# Reading an antibody interface on a predicted transcriptional regulator

The starting design is an antibody Fv modelled against a predicted transcriptional regulator from Actinomycetes, whose sequence here may be a single domain.

Target: MHGLGELEAAVMDVLWREQPLKVRDVLDRLETGKKLAYTTVMTVLDNLHRKGWVTRELEGKAYRYEPALSRAEAAARTVRDVLVSSGDPEAVLMHFAQSATERESELLRRALPKKKRSSAS

Starting design: VH: EVQLVESGGGLVQPGGSLRLSCAASGFTFSDYFMNWVRQAPGKGLEWVGQINPAVYDGTTHYAESVKGRFTISRDDSKNSLYLQMNSLKTEDTAVYYCARYSIQRRDGFYWGQGTTVTVSS VL: DIVMTQTPLSLSVTPGQPASISCKSSQSFEENLRALSPNWVLQKPGQSPQRLIYEASKRFSGVPDRFSGSGSGTDFTLKISRVEAEDVGVYYCMQIIDGLTFGQGTKLEIK

Predicted structure:
Amino acid sequence: MHGLGELEAAVMDVLWREQPLKVRDVLDRLETGKKLAYTTVMTVLDNLHRKGWVTRELEGKAYRYEPALSRAEAAARTVRDVLVSSGDPEAVLMHFAQSATERESELLRRALPKKKRSSAS
Amino acid sequence: EVQLVESGGGLVQPGGSLRLSCAASGFTFSDYFMNWVRQAPGKGLEWVGQINPAVYDGTTHYAESVKGRFTISRDDSKNSLYLQMNSLKTEDTAVYYCARYSIQRRDGFYWGQGTTVTVSS
Amino acid sequence: DIVMTQTPLSLSVTPGQPASISCKSSQSFEENLRALSPNWVLQKPGQSPQRLIYEASKRFSGVPDRFSGSGSGTDFTLKISRVEAEDVGVYYCMQIIDGLTFGQGTKLEIK
Repeated sequence: MHGLGELEAAVMDVLWREQPLKVRDVLDRLETGKKLAYTTVMTVLDNLHRKGWVTRELEGKAYRYEPALSRAEAAARTVRDVLVSSGDPEAVLMHFAQSATERESELLRRALPKKKRSSAS
Repeated sequence: EVQLVESGGGLVQPGGSLRLSCAASGFTFSDYFMNWVRQAPGKGLEWVGQINPAVYDGTTHYAESVKGRFTISRDDSKNSLYLQMNSLKTEDTAVYYCARYSIQRRDGFYWGQGTTVTVSS
Repeated sequence: DIVMTQTPLSLSVTPGQPASISCKSSQSFEENLRALSPNWVLQKPGQSPQRLIYEASKRFSGVPDRFSGSGSGTDFTLKISRVEAEDVGVYYCMQIIDGLTFGQGTKLEIK
């Protein structure tokens, strides 16, 4: 994900699979291959909260976290960020459309709004 | 003004027990990670253990050298941190400091004046 | 476990001269988790430890600007641009991720 560090992305993946979670729950579910300290995961979740990637609520006495965006919404945000930063978003979209698979083309046609052919335009 | 005042130190025989207290004032005690740090005569600083705020599960963590013998607790209603020390050994002889820290605050790290524990027969 | 290794362990400095203390970590500190970067503390003779630097490079309130911290990854440095008599004591670097682990300390003395 654009704008997320490697561990931040791993934490988001955990939360997209299962939510809401406490810091301990996220720590226990991370499969990074490294032993992580509680404080590291807590700091990552706090950073994600400040960046608007997660929300948190007190349930009982401890914070529980959940994603602010669905996985699909977050992915769409990343694609838009790439387009904005490209310097030529029209060219990038044209190249993507010209190289799109048949299945991708069909999905795009279904998803895109259609303009009415009314004389009002 | 932030203040941390340790008490309860003294002379104790090997195998004995002692309970240290730390009275906190000048800040919202319940928000902070609280630590015990010790310093043997003529030696460097050695971490003893930590207790988390309730919003982070209130869990305790200990140095291997004290695990199973020492217990950290806190009473947020009394702004107090405690260290119960059992099965004391001569190598536990040290000045014991209470320390507050917050990872995400620029002024979050404070030390008390220390209380002396002497373990000898 | 995170091990913090300081060099030198002892430093004798003429007043007004610079001093530099190195701290190496057994594990790398993440650039995007700057809040977890090492702290520096000073213990003056007969006193409890006092705070100097947080986030590897930021001075705590009231710390003179002759103290500066730098570094990233595994290598961190504390510098004193002009050593004064009041700077005598033992300097510790400290990790704050998994408990509090201290370097061995660097004793600064005036020559």

All structures and binding effects described here come from computation, not from measurement. Residues are numbered sequentially along each chain, without an antibody numbering scheme.

The Fv sits across helices of the target and the neighbouring strands. In CDR-H2, heavy-chain V55 lies against the target's strand residues L58 and Y63, heavy-chain Y56 nestles among target V23, Y38, M42 and Y63, and heavy-chain D57 forms a salt bridge with target K22. Along the helical face, heavy-chain F33, I103 and Q104 meet target M42, T39 and D46, respectively.

Light-chain L33 rests on target V44, and light-chain L36 covers target T40 and T43. In CDR-L3, the backbone of I97 hydrogen-bonds to target T39, while light-chain D98 touches target A37. Each variant is compared with the current lead, which at first is this starting design.

## The light-chain contacts and the heavy-chain tyrosine

The predicted change in binding for light-chain L36G is a decrease. Glycine has no side chain to replace the leucine over target T40 and T43, so lost packing is a plausible cause, although the variant cannot be placed reliably on the target.

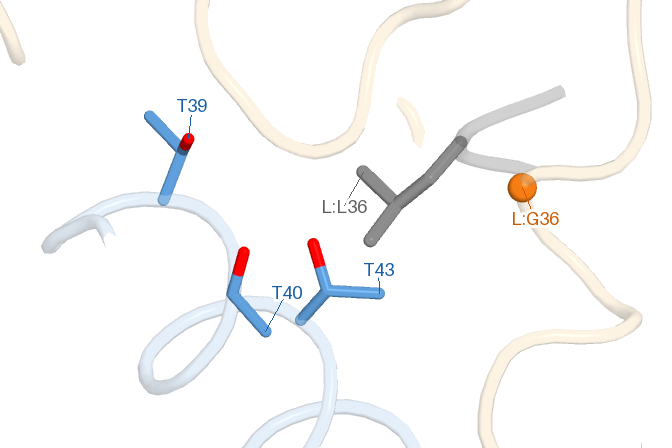
Light-chain L36G beside target T39, T40 and T43, with the old side chain in gray, the new residue in orange and target residues in blue. In every panel, a dashed line is a polar contact in that particular model; the text follows the consensus of the predictions, so the two can differ.

Swapping in heavy-chain Y56D and Q104P together is predicted to give a weaker binder. One mutation removes the ring lying among target V23, Y38, M42 and Y63, and the other removes the amide that hydrogen-bonds to target D46. The new binding geometry is uncertain, and the loss cannot be divided between them.

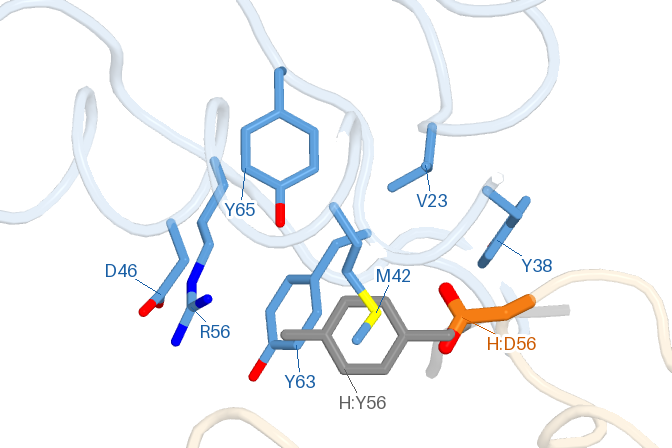
Heavy-chain Y56D amid target V23, Y38, M42 and Y63.

Computed affinity following light-chain L36H decreases relative to the current lead. Histidine keeps bulk at this position but is more polar than leucine, and may suit the methyl groups of target T40 and T43 less well. There is no dependable model of the complex to confirm this.

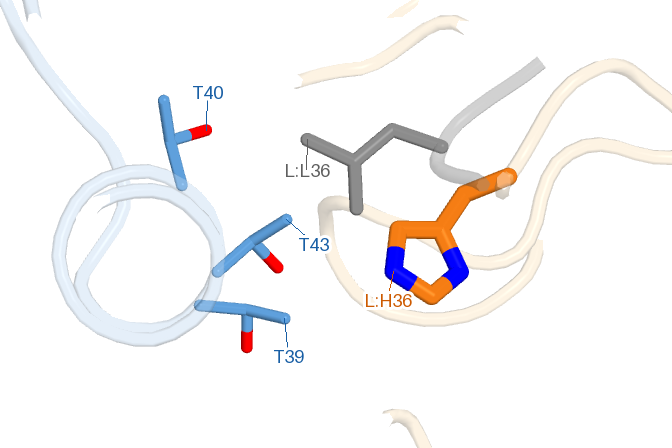
Light-chain L36H next to target T39, T40 and T43.

With heavy-chain Y56K, the Fv is expected to bind less avidly than the current lead. Its placement is unresolved, but a flexible, charged lysine is probably a poor substitute for a flat ring against target Y38, M42 and Y63.

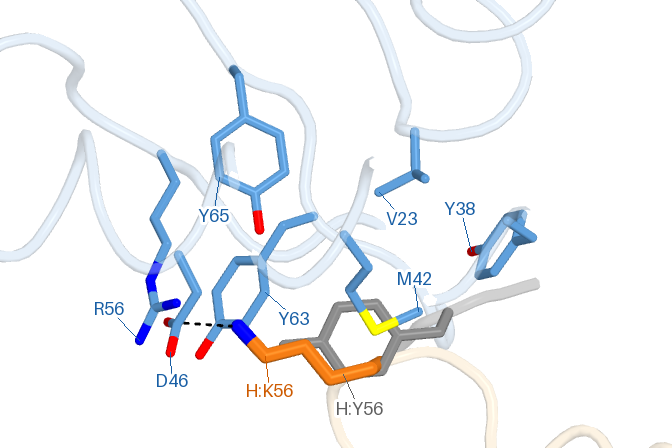
Heavy-chain Y56K with target V23, Y38, M42 and Y63.

The light-chain D98Q variant behaves in the prediction as a compromised binder. Aspartate touches target A37, and glutamine is longer and uncharged. With no trustworthy arrangement for the variant, the contacts do not explain the loss.

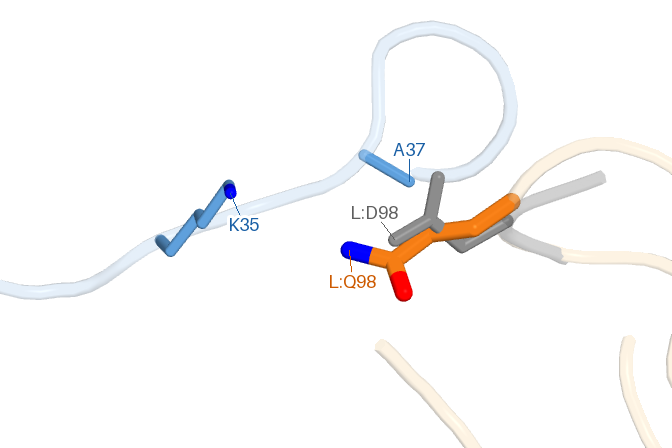
Light-chain D98Q near target K35 and A37.

## Around target Y38, T39 and M42

For heavy-chain I103R, the computed effect on binding is a decrease. Isoleucine offers target T39 a compact nonpolar surface. A long, charged arginine may be hard to accommodate there, though the modelling does not settle where it goes. The starting design remains the current lead.

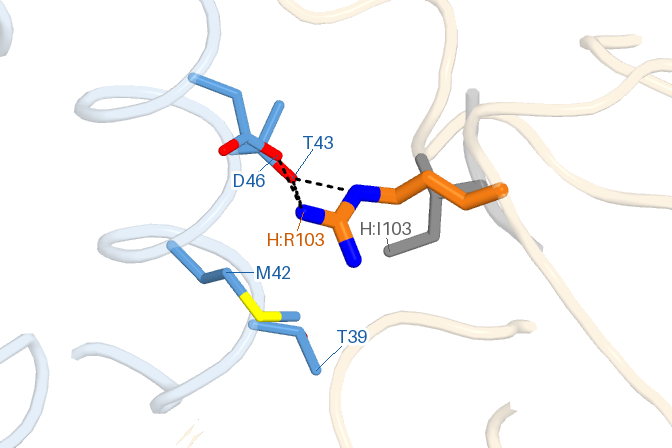
Heavy-chain I103R facing target T39, M42, T43 and D46.

Introducing heavy-chain N52F is predicted to make the Fv a stronger binder. Asparagine only grazes target Y38, whereas phenylalanine packs against it. New contacts also appear nearby: heavy-chain F33 and light-chain L36 reach target T39, and heavy-chain I103 reaches target M42. The ring plausibly fills an underused space and helps seat the surrounding loops. This variant becomes the current lead.

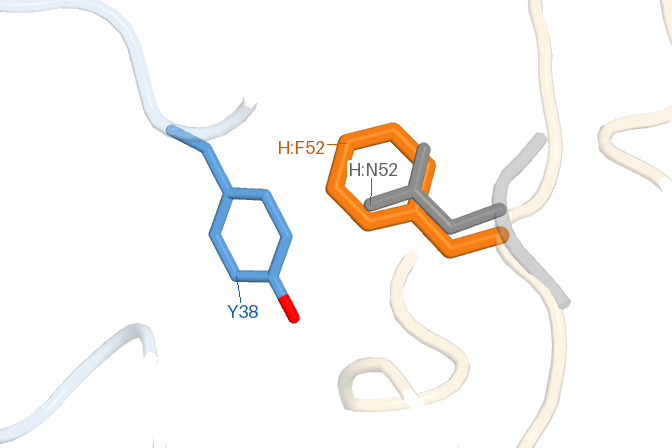
Heavy-chain N52F beside target Y38.

After heavy-chain F33L and light-chain L36D together, predicted affinity falls far below that of the current lead. The original phenylalanine touches target T39 and M42, and the original leucine covers target T39, T40 and T43. Burying an aspartate's charge could be costly, but the variant has no reliable placement and neither mutation is tested alone.

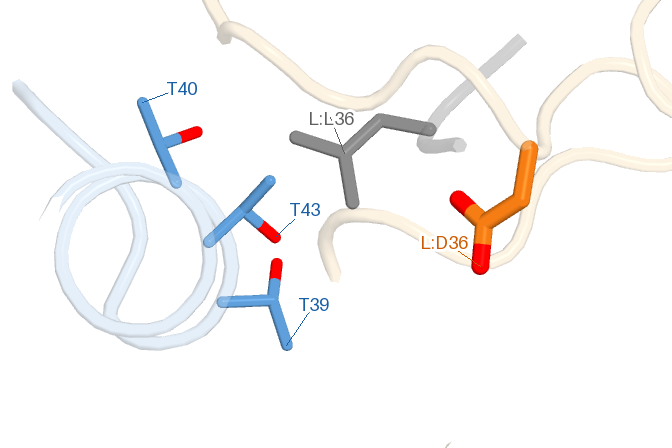
Light-chain L36D with target T39, T40 and T43, the variant laid onto the earlier design's pose.

The Fv carrying heavy-chain Y56S is expected to hold the target less avidly than the current lead. Serine keeps the backbone hydrogen bond and some packing with target Y38, but loses target V23, M42 and Y63. Heavy-chain V55 also loses contact with target L58. Since the hydrogen bond survives, the ring's broad packing is probably what is missed.

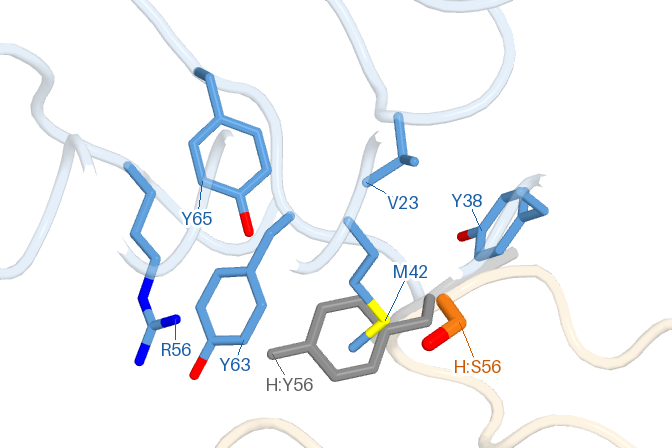
Heavy-chain Y56S among target V23, Y38, M42 and Y63.

The variant combining heavy-chain D57E and light-chain S37M is modelled as an improved binder. In the current lead, the aspartate rests on target Y38 and lacks its starting salt bridge. Glutamate, longer by a methylene, pairs with target K22 and hydrogen-bonds to target Y38 and the backbone of target R24, while heavy-chain F33 loses contact with target T39.

Neither serine nor methionine at light-chain position 37 makes a steady target contact. Glutamate's reach is therefore a tempting explanation, but an indirect effect of methionine cannot be excluded. Both mutations are carried forward.

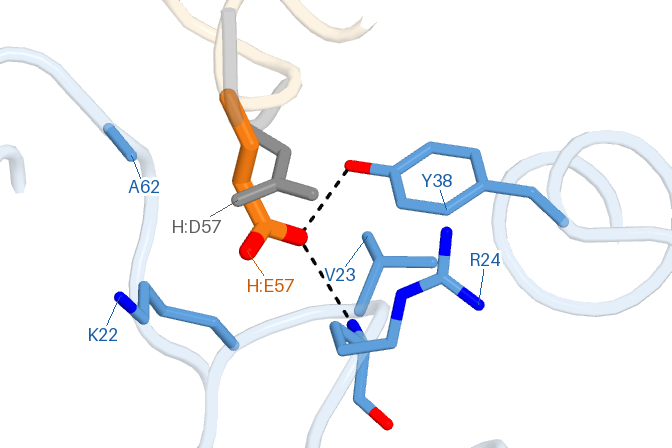
Heavy-chain D57E with target K22, R24 and Y38.

The predicted change in binding for heavy-chain F33I is an increase. Phenylalanine lies against target M42, which the smaller isoleucine merely brushes. However, heavy-chain F52 now meets that methionine, and heavy-chain T59 settles against target Y38. Trimming one side chain may let its neighbours fit better, so a mutation is worth judging beyond its own contacts. F33I joins the current lead.

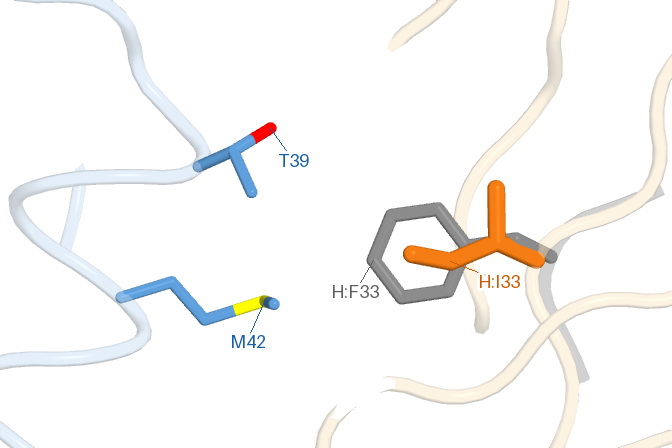
Heavy-chain F33I near target T39 and M42.

Swapping in light-chain L36F is expected to leave a weaker binder. Phenylalanine keeps leucine's contacts with target T40 and T43 and adds target T39, which heavy-chain F52 also reaches. These gains do not account for the result. Together with the glycine and histidine variants, it suggests that leucine's size and aliphatic shape suit this patch.

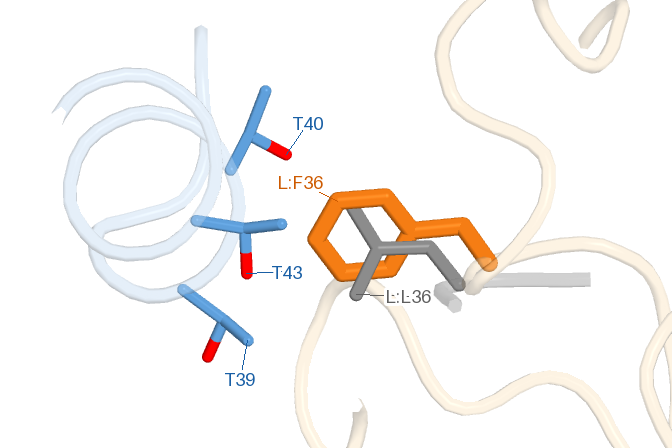
Light-chain L36F over target T39, T40 and T43.

## CDR-H2 and the target's strands

When heavy-chain Y56S is made in the current lead, computed affinity drops sharply. Tyrosine here lies against target Y38, M42 and Y63, while serine retains only the backbone hydrogen bond to target Y38. The penalty is larger than in the earlier background, perhaps because serine now supplies no packing at all.

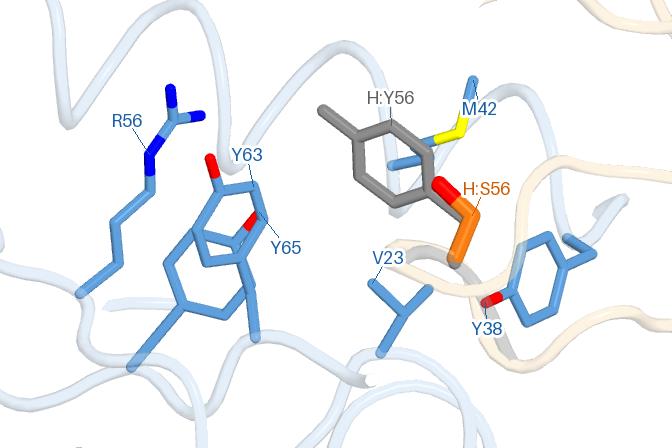
Heavy-chain Y56S with target Y38, M42 and Y63.

With heavy-chain V55W, the Fv is predicted to bind far less avidly than the current lead. Tryptophan preserves the packing and backbone-to-backbone hydrogen bond with target Y63, but loses valine's contact with target L58. Heavy-chain E57 also changes partners. It gives up target Y38 and its hydrogen bond to target R24, and gains a salt bridge with target K22, a backbone hydrogen bond with target K61 and contact with target A62. The bulky indole seems to shift the loop into a less favorable position.

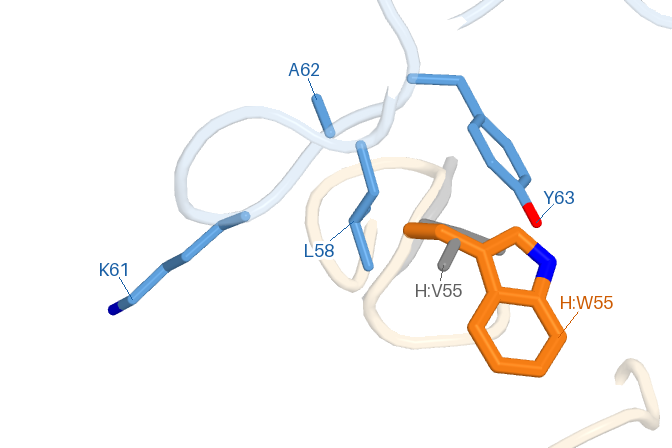
Heavy-chain V55W beside target L58, K61, A62 and Y63.

## The CDR3 loops

The light-chain D98K variant is modelled as about equivalent to the current lead. Lysine rests against target A37, which aspartate by now only skims, but the mutation is not kept. Tolerance of a charge reversal suggests that no negative charge is needed here in this background, and leaves the earlier loss with glutamine unexplained.

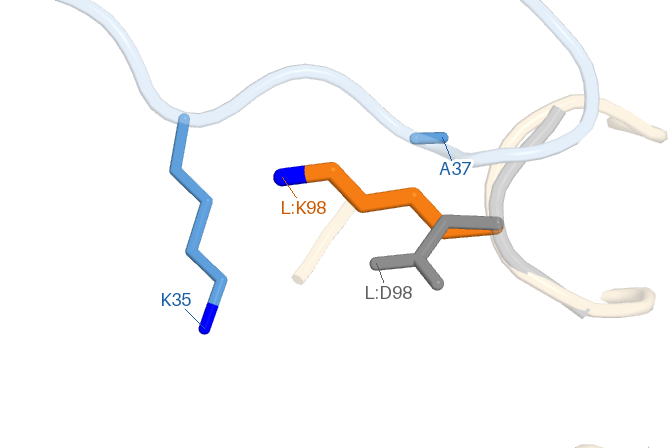
Light-chain D98K near target K35 and A37.

For heavy-chain I103L, the computed change in binding is essentially none. Isoleucine's glancing contacts with target T39, M42 and T43 give way to closer packing on target T39 and M42. The two nonpolar isomers appear interchangeable, and isoleucine stays.

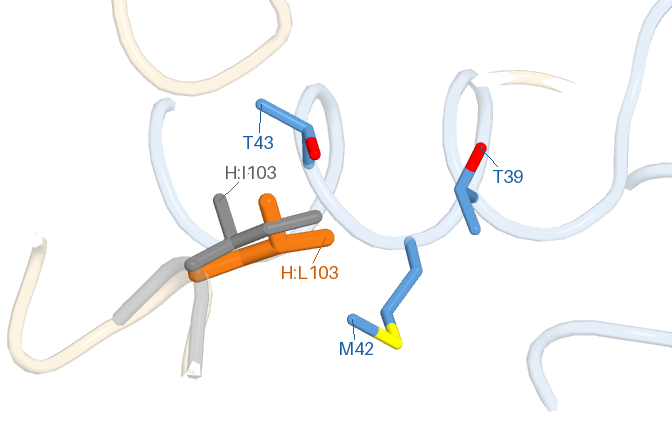
Heavy-chain I103L facing target T39, M42 and T43.

Introducing heavy-chain Q104R is predicted to leave a roughly equally good binder. Glutamine leans on target D46, whereas arginine forms a salt bridge with it and a hydrogen bond to target N47. Arginine also lies against the positively charged target R50, so repulsion may cancel the gains. The current lead keeps glutamine.

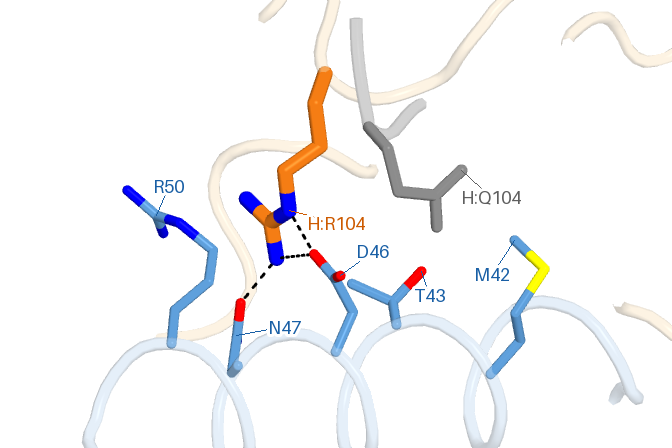
Heavy-chain Q104R with target D46, N47 and R50.

## The interface as a whole

The best design carries heavy-chain F33I, N52F and D57E with light-chain S37M. It is predicted to bind far better than the starting design, and its interface is modelled with confidence.

Final design: VH: EVQLVESGGGLVQPGGSLRLSCAASGFTFSDYIMNWVRQAPGKGLEWVGQIFPAVYEGTTHYAESVKGRFTISRDDSKNSLYLQMNSLKTEDTAVYYCARYSIQRRDGFYWGQGTTVTVSS VL: DIVMTQTPLSLSVTPGQPASISCKSSQSFEENLRALMPNWVLQKPGQSPQRLIYEASKRFSGVPDRFSGSGSGTDFTLKISRVEAEDVGVYYCMQIIDGLTFGQGTKLEIK

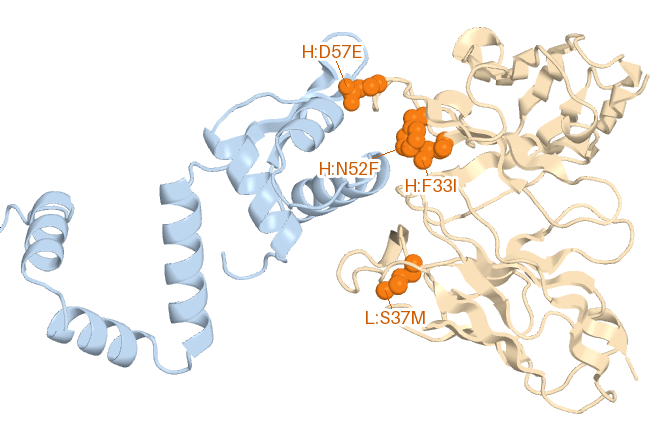
The final complex, with the target in pale blue, the binder in pale orange and side chains that differ from the start as orange spheres.

The predictions favor a binder whose CDR-H2 gathers around target Y38 and M42. That means aromatic rings at heavy-chain positions 52 and 56, and a compact heavy-chain V55 against target L58 and Y63. Heavy-chain E57 and T59 add hydrogen bonds to target R24 and packing on target Y38, although the glutamate's benefit is seen only alongside light-chain M37. At heavy-chain position 33, isoleucine is preferred to phenylalanine in this setting.

Along the helical face, the predictions favor light-chain L36 on target T40 and T43, accompanied by light-chain L33 on target V44 and the backbone of light-chain I97 at target T39. Heavy-chain position 103 accepts isoleucine or leucine, heavy-chain 104 glutamine or arginine, and light-chain 98 aspartate or lysine.

They disfavor small or charged replacements for heavy-chain Y56, tryptophan at heavy-chain 55, arginine at heavy-chain 103, glutamine at light-chain 98, and glycine or ring-bearing side chains at light-chain 36. On this target, extra contacts alone do not ensure stronger predicted binding, so each side chain should be weighed by its shape, the charges nearby and its effect on its neighbours.